The starting design was a 70-residue minibinder that laid its second and third helices against a largely helical face of YuxK, a DCC family thiol-disulfide oxidoreductase from Alphaproteobacteria.

Target: MISVYYDGKCGLCSKEINFFKRRTPKHPILWHDIANDPAQLEGTGVSQAEALMFMHVRDAEGVMRTEVDAFIALWRQFSGWSLLSWFVSLPGIYQLAGVLYRMFAKVRFNRYPHCQASLDEA

Starting binder: GLKEEEERIIKIAEEAGEKGDKIALILLLFQVLTGFHFYSALTAGTVPEEERERVDDAAFRIMDRIIQLD

Predicted complex (target, then binder):
């Protein structure tokens, strides 16, 4: 059982998630739209603001993954995409992907009003 | 425009696939994915979502093709 926590009010995030929802994963996936239902984060230790800024994935072993690690965990569930997860895990590539993702995530977070509103509850 | 860019990138992927060049395919996949995220971050809140969806759809069609060739 894999749990994916994503921003359902972000067009990019929603499109990306809907793309994977149409495919058959190796393990069953629970999709949690925490922008519209933040209660799904209860018990995880992750705030809504954190989950809106960076995607979070709880893997089959119960480990919470975020940022690039979350994407790696998600891609491993889909045939063909697991090769990308291997590639991005390589030294150097992993760090570059992390820097790029953090930049994109912060820009996105700052541009959506619902993301900024989540900070008022922190 | 957008269709022309999609077709150009797909031809690059197909040429790499014919050569059995898996490194080229992986690099192209990573490039398309990062470009997609870059476009989405820069256009959030300033470009109509309908326009952004066309770019999103094209990006995912390209990535699907690359995965098939791997």
């Amino acid at each position: 059982m894999i749990s994916v926590y994503y921003d359902g009010k972000c067009g990019l995030c929603s499109k990306e998630i809907n793309f994977f929802k149409r495919r058959t994963p190796k393990h069953p996936i629970l999709w949690h739209d925490i922008a519209n239902d933040p209660a799904q984060l209860e018990g995880t230790g992750v705030s809504q603001a954190e989950a809106l800024m960076f995607m979070h994935v709880r893997d089959a072993e119960g480990v919470m993954r975020t940022e690039v690690d979350a994407f790696i965990a998600l891609w491993r569930q889909f045939s063909g995409w697991s090769l990308l997860s291997w590639f991005v895990s390589l030294p150097g590539i992993y760090q570059l992907a992390g820097v790029l993702y953090r930049m994109f995530a912060k820009v996105r977070f700052n541009r959506y009003p619902h993301c900024q509103a989540s900070l008022d509850e922190a | 425009g957008l269709k022309e860019e999609e077709e150009r990138i797909i031809k690059i992927a197909e040429e790499a696939g014919e050569k059995g060049d898996k490194i080229a395919l992986i690099l192209l996949l990573f490039q398309v994915l990062t470009g997609f995220h870059f476009y989405s971050a820069l256009t959030a809140g300033t470009v109509p979502e309908e326009e952004r969806e066309r770019v999103d759809d094209a990006a995912f069609r390209i990535m699907d093709r690359i995965i098939q060739l791997d």

The binder's second helix ran from a hydrophobic patch around target Leu83, Leu84 and Phe87, past Trp75 and Glu16, to Phe104 and Arg111. Its third helix covered target Phe19 and Trp81 and made salt bridges to Lys15 and Arg23. All structures and outcomes here came from comparing computed predictions, and none was measured.

The first round put aspartate in place of both Leu27 and Phe36 of the binder, and the variant was predicted to associate less readily than the start. These residues had touched target Phe87 and Leu12, respectively, and the variant could not be placed reliably. Burying charge against hydrophobic groups is costly, though either substitution could have been responsible.

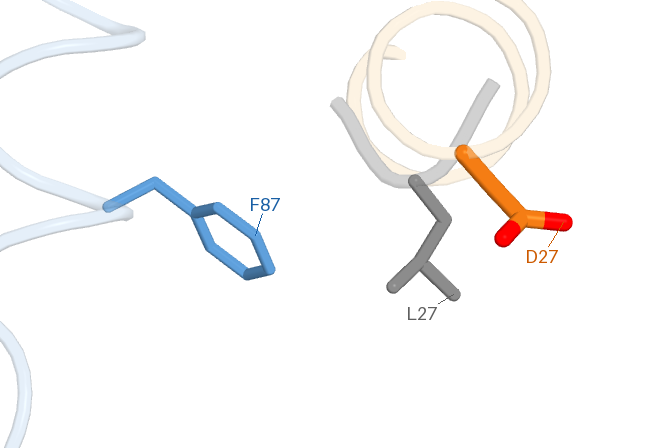
Aspartate in place of Leu27 near target Phe87, overlaid on the starting pose, with the old side chain gray, the new one orange and target residues blue. Only one of the repeated predictions is pictured each time, with dashes for its possible hydrogen bonds; the text goes by what most predictions agree on, which may be fewer bonds.

With histidine in place of Leu33 and valine in place of Ile67, the binder was expected to hold the target far more tightly. Leu33 had rested on target Trp75, whereas histidine also reached Phe71 and Trp81 and hydrogen-bonded to Glu16 and Tyr101. Valine kept the contacts with target Gly80 and Trp81. A polar ring plausibly suited this partly polar aromatic pocket, although its effect was not isolated. Both substitutions were carried forward.

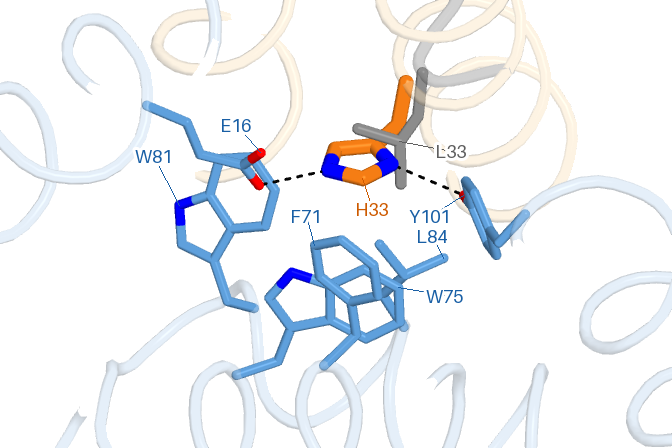
Histidine in place of Leu33, among target Glu16, Phe71, Trp75, Trp81 and Tyr101.

Leucine in place of Phe30, together with glutamate in place of Ala44, gave far weaker predicted binding overall. Leucine kept target Leu84 and Phe87 but lost Val88 and Ala97. Glutamate exchanged packing against target Arg111 and Tyr112 for a hydrogen bond to Tyr112, while binder His33 lost its bond to target Tyr101. The pair was dropped.

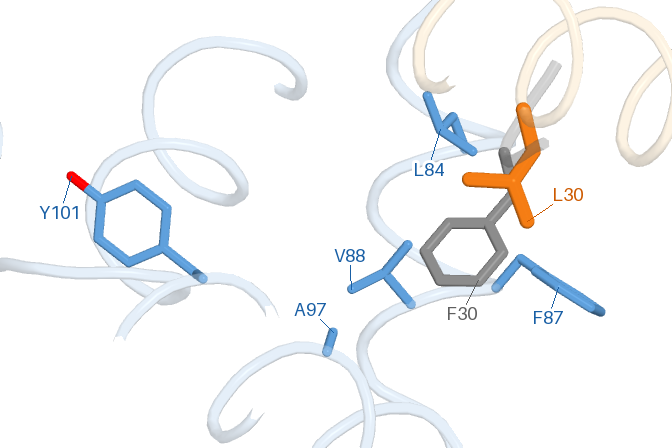
Leucine in place of Phe30, with target Leu84, Phe87, Val88, Ala97 and Tyr101.

After proline went in place of Ala44, the modelled complex was less stable than with the running best. This loop position still touched target Arg111 and Tyr112 and gained a backbone hydrogen bond to Arg111, but binder Ala41 lost its own bond to that arginine. The rigid ring may have shifted the neighbouring helix end.

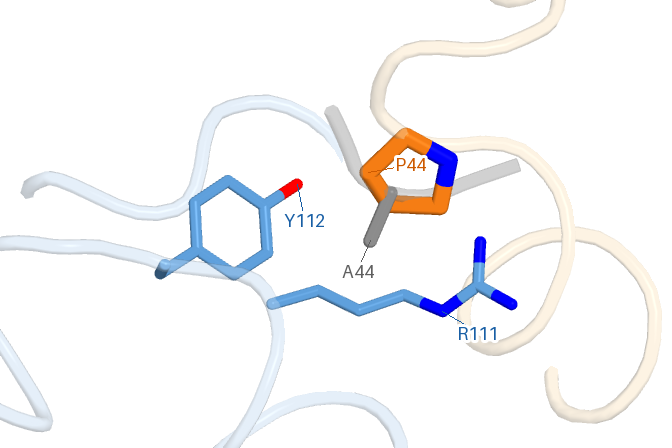
Proline in place of Ala44, beside target Arg111 and Tyr112.

When arginine was introduced in place of Phe60, predicted binding weakened sharply. The phenylalanine had lain across target Lys15, Glu16 and Phe19, and no dependable arrangement emerged without it. Arginine probably gave up that flat packing surface while bringing positive charge near the lysine.

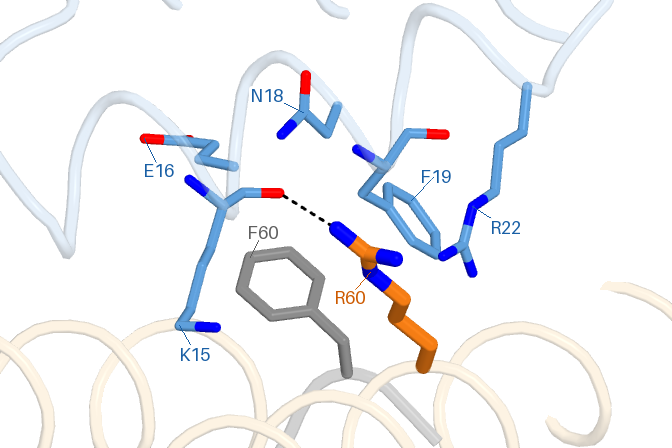
Arginine in place of Phe60, near target Lys15, Glu16, Phe19 and Arg22.

With phenylalanine in place of Leu29, the complex was predicted to form much less readily. Leucine had fitted against target Trp81 and Leu84. The variant's position was uncertain, so crowding by the larger ring was only a possible explanation.

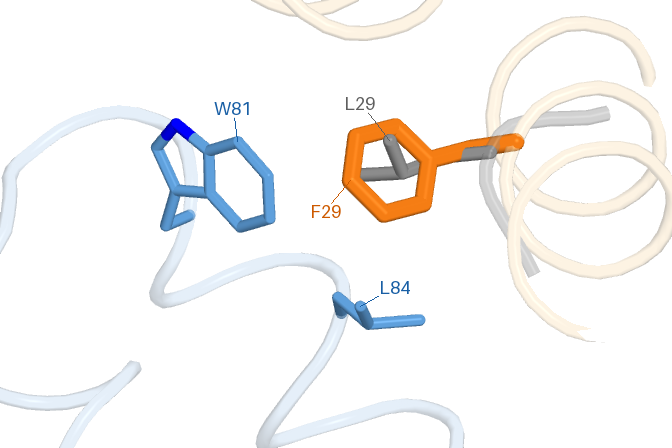
Phenylalanine in place of Leu29, beside target Trp81 and Leu84.

The variant with isoleucine in place of Leu42 was computed to associate about as readily as the running best, and was not kept. Both residues hydrogen-bonded to target Arg111 through the backbone, which would explain why side-chain shape mattered little.

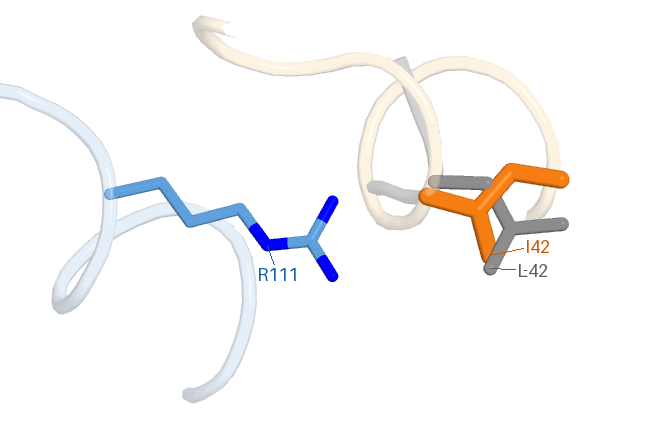
Isoleucine in place of Leu42, next to target Arg111.

Asparagine in place of Phe60 left the binder with a far looser predicted grip. The variant had no reliable placement, and a small amide presumably could not cover target Lys15, Glu16 and Phe19 as the ring had. Taken with the arginine result, this pointed to lost packing as the shared problem.

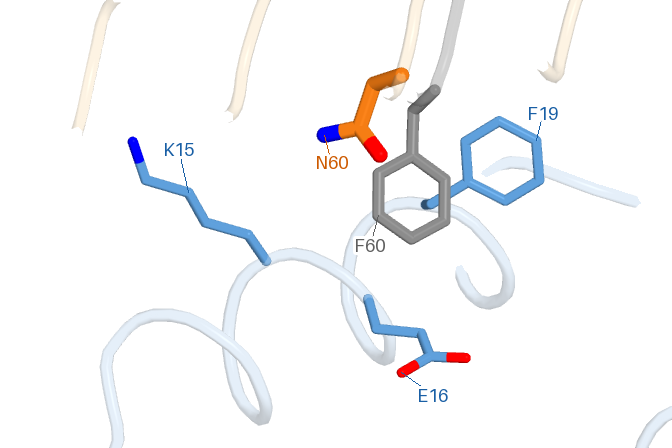
Asparagine in place of Phe60, with target Lys15, Glu16 and Phe19.

The next round combined methionine in place of Ser40 with tyrosine in place of Ala44, and all told, modelled binding was much weaker. Methionine stayed on target Leu12, and tyrosine added Pro113 to the loop's contacts with Arg111 and Tyr112. However, binder Thr34 and His37 both came off target Tyr101, suggesting that added bulk at one end disturbed the centre.

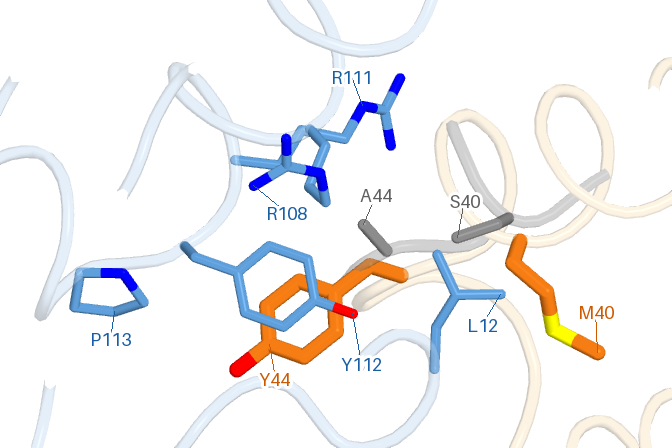
Methionine in place of Ser40 and tyrosine in place of Ala44, with target Leu12, Arg111, Tyr112 and Pro113.

Once leucine stood in place of Ile26, the computed complex was more stable, and this became the running best. Both isomers touched target Leu83, Trp86 and Phe87. Nearby, binder Phe30 traded target Leu84 for Tyr101. The contacts offered no clear cause, though leucine's greater preference for helices may have helped.

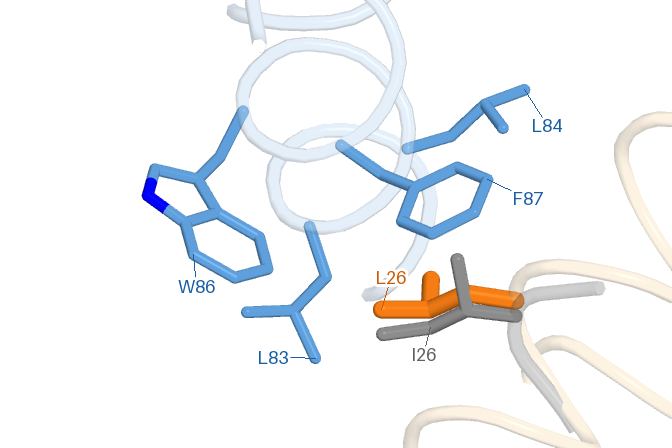
Leucine in place of Ile26, against target Leu83, Leu84, Trp86 and Phe87.

When lysine went in place of His33 and valine in place of Ala41, expected binding fell steeply, and the binder found no convincing position. Histidine had bonded to target Glu16 and Tyr101, while alanine had sat against Phe104 and Val107. A flexible lysine might have fitted the pocket poorly, or the branched valine might have crowded its neighbours.

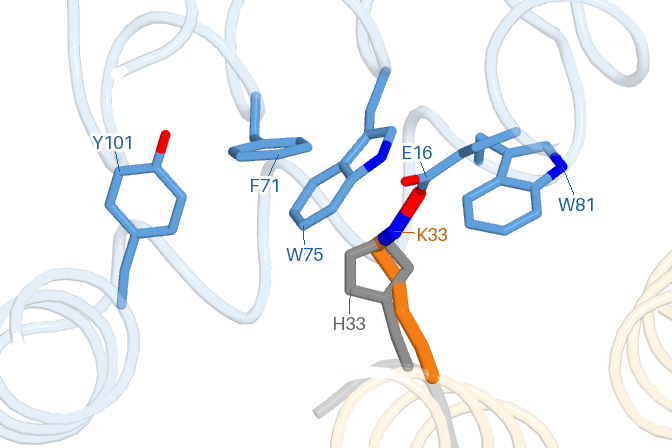
Lysine in place of His33, among target Glu16, Phe71, Trp75, Trp81 and Tyr101.

With leucine in place of Phe30, this time alone, the complex was predicted to form far less readily. The ring had reached target Phe87, Val88, Ala97 and Tyr101, whereas leucine met only Leu84 and Phe87. Binder His33 again lost its hydrogen bond to target Tyr101, so Phe30 appeared both to fill a hollow and to help seat the histidine.

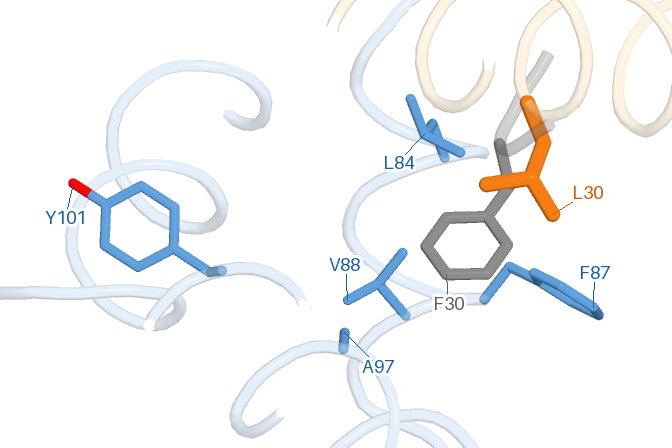
Leucine in place of Phe30, near target Leu84, Phe87, Val88, Ala97 and Tyr101.

A variant carrying isoleucine in place of Phe36 and phenylalanine in place of Val67 was modelled as associating less readily than the running best. Isoleucine kept target Leu12 but lost Glu16, and the new ring touched the same Gly80 and Trp81 as valine. Binder Asp70 came away from target Leu83, perhaps displaced by that ring, but the substitutions were not tested separately.

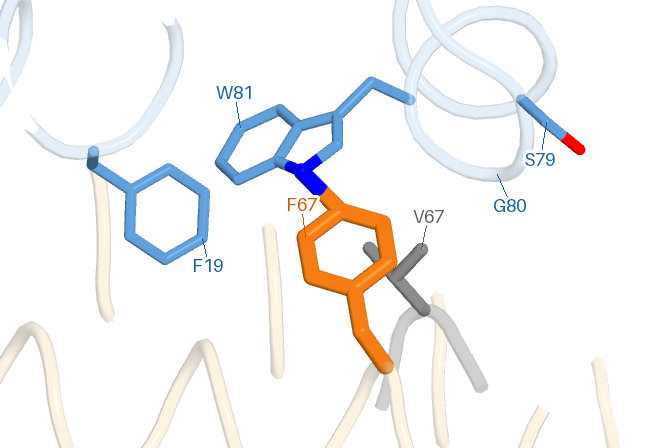
Phenylalanine in place of Val67, with target Phe19, Ser79, Gly80 and Trp81.

Leucine in place of Met63 was predicted to leave the binder attached much less tightly. Either side chain touched target Trp81, but binder Leu26 lost target Trp86 and binder Phe30 lost target Tyr101. Unbranched methionine may have accommodated the tryptophan better, although the contacts did not explain so large an effect.

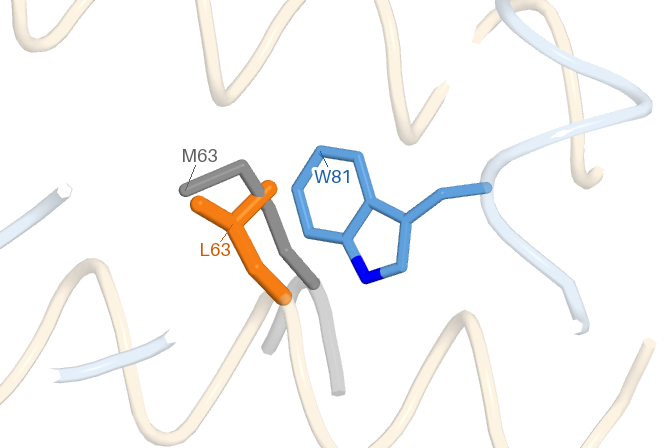
Leucine in place of Met63, beside target Trp81.

With leucine in place of Asp70, computed binding was stronger overall, and the substitution was kept. This terminal residue touched target Leu83 before and after, with no contact changes elsewhere. A hydrocarbon side chain was probably a better partner for that leucine than a carboxylate.

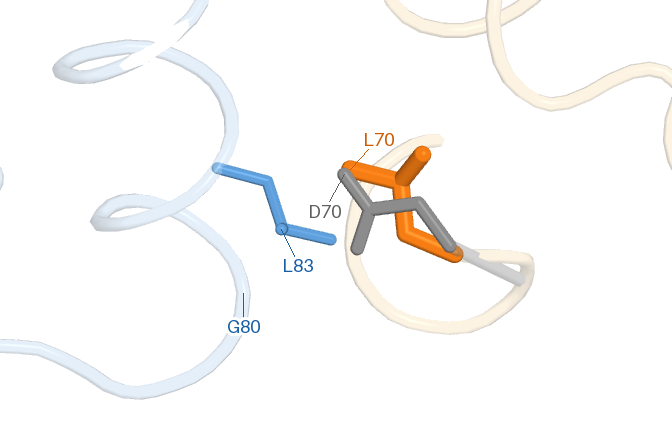
Leucine in place of Asp70, near target Gly80 and Leu83.

After alanine went in place of Phe38, the modelled complex was about equally stable, and the running best stayed unchanged. Alanine still reached target Phe104, suggesting that the rest of the binder's ring contributed little.

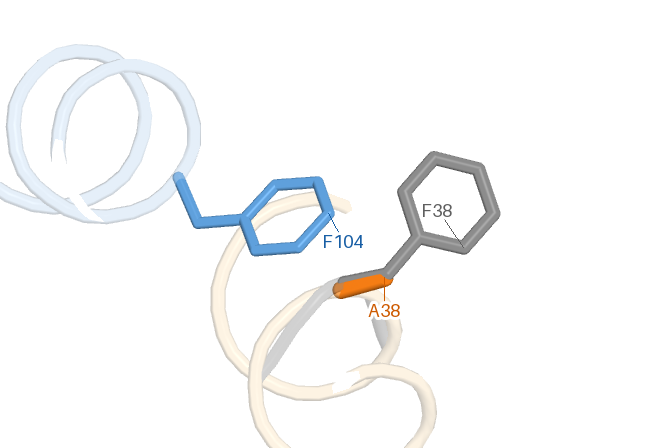
Alanine in place of Phe38, next to target Phe104.

When alanine was introduced in place of Phe36, predicted binding improved, and the variant became the running best. The ring had pressed against target Leu12 and Glu16, while alanine only grazed Leu12. Binder Asp56 gained contact with that leucine, and binder His37 lost its hydrogen bond to target Glu16. Removing bulk may have let the helices settle, though the contacts alone did not account for the gain.

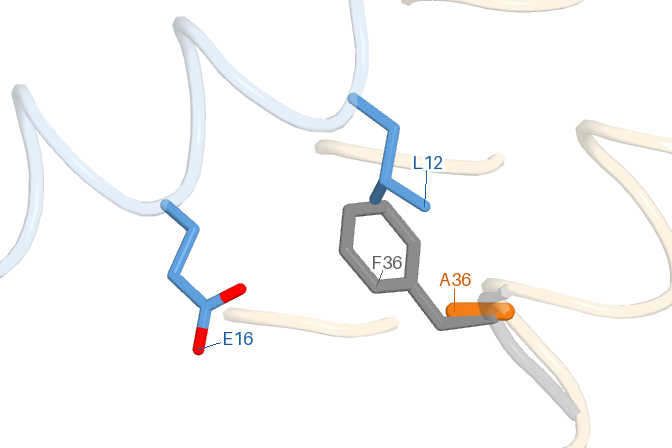
Alanine in place of Phe36, with target Leu12 and Glu16.

The best design overall carried Leu26, His33, Ala36, Val67 and Leu70. It ranked far above the start, and its interface was predicted with confidence.

Final binder: GLKEEEERIIKIAEEAGEKGDKIALLLLLFQVHTGAHFYSALTAGTVPEEERERVDDAAFRIMDRIVQLL

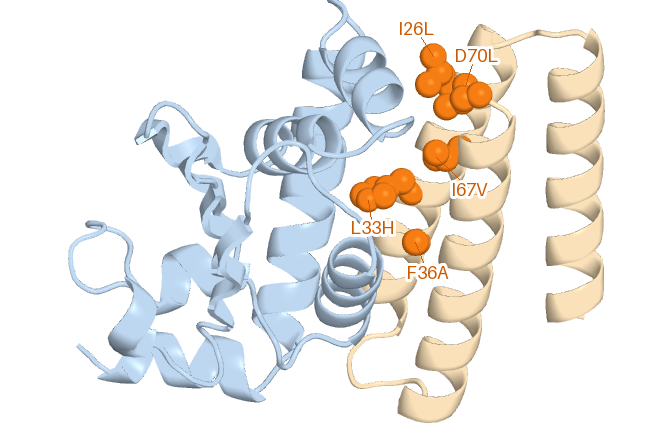
The whole final complex, with the target pale blue, the binder pale orange and side chains that differ from the start as orange spheres.

Against this target, the predictions favored phenylalanine at binder position 30, reaching from target Phe87 to Tyr101, and another at 60, covering target Lys15, Glu16 and Phe19. The best designs had histidine at 33, bonded to target Glu16 and Tyr101, which arrived together with valine at 67. Around the target's Trp81 to Phe87 patch, the preference was for leucine at binder positions 26, 29 and 70 and methionine at 63. Alanine suited 36 and 44, while 38 and 42 tolerated the replacements tried. Acidic residues at 53, 57 and 64 paired with target Lys15 and Arg23, and the backbone at 41 and 42 held target Arg111, although the value of those interactions was not tested directly.

The predictions argued against giving up the rings at binder positions 30 or 60, enlarging 29, branching 63 or putting proline at 44. Less certainly, because they came in pairs, they also disfavored aspartates facing the target's hydrophobic residues, lysine at 33, and extra bulk at 40, 41, 44 or 67.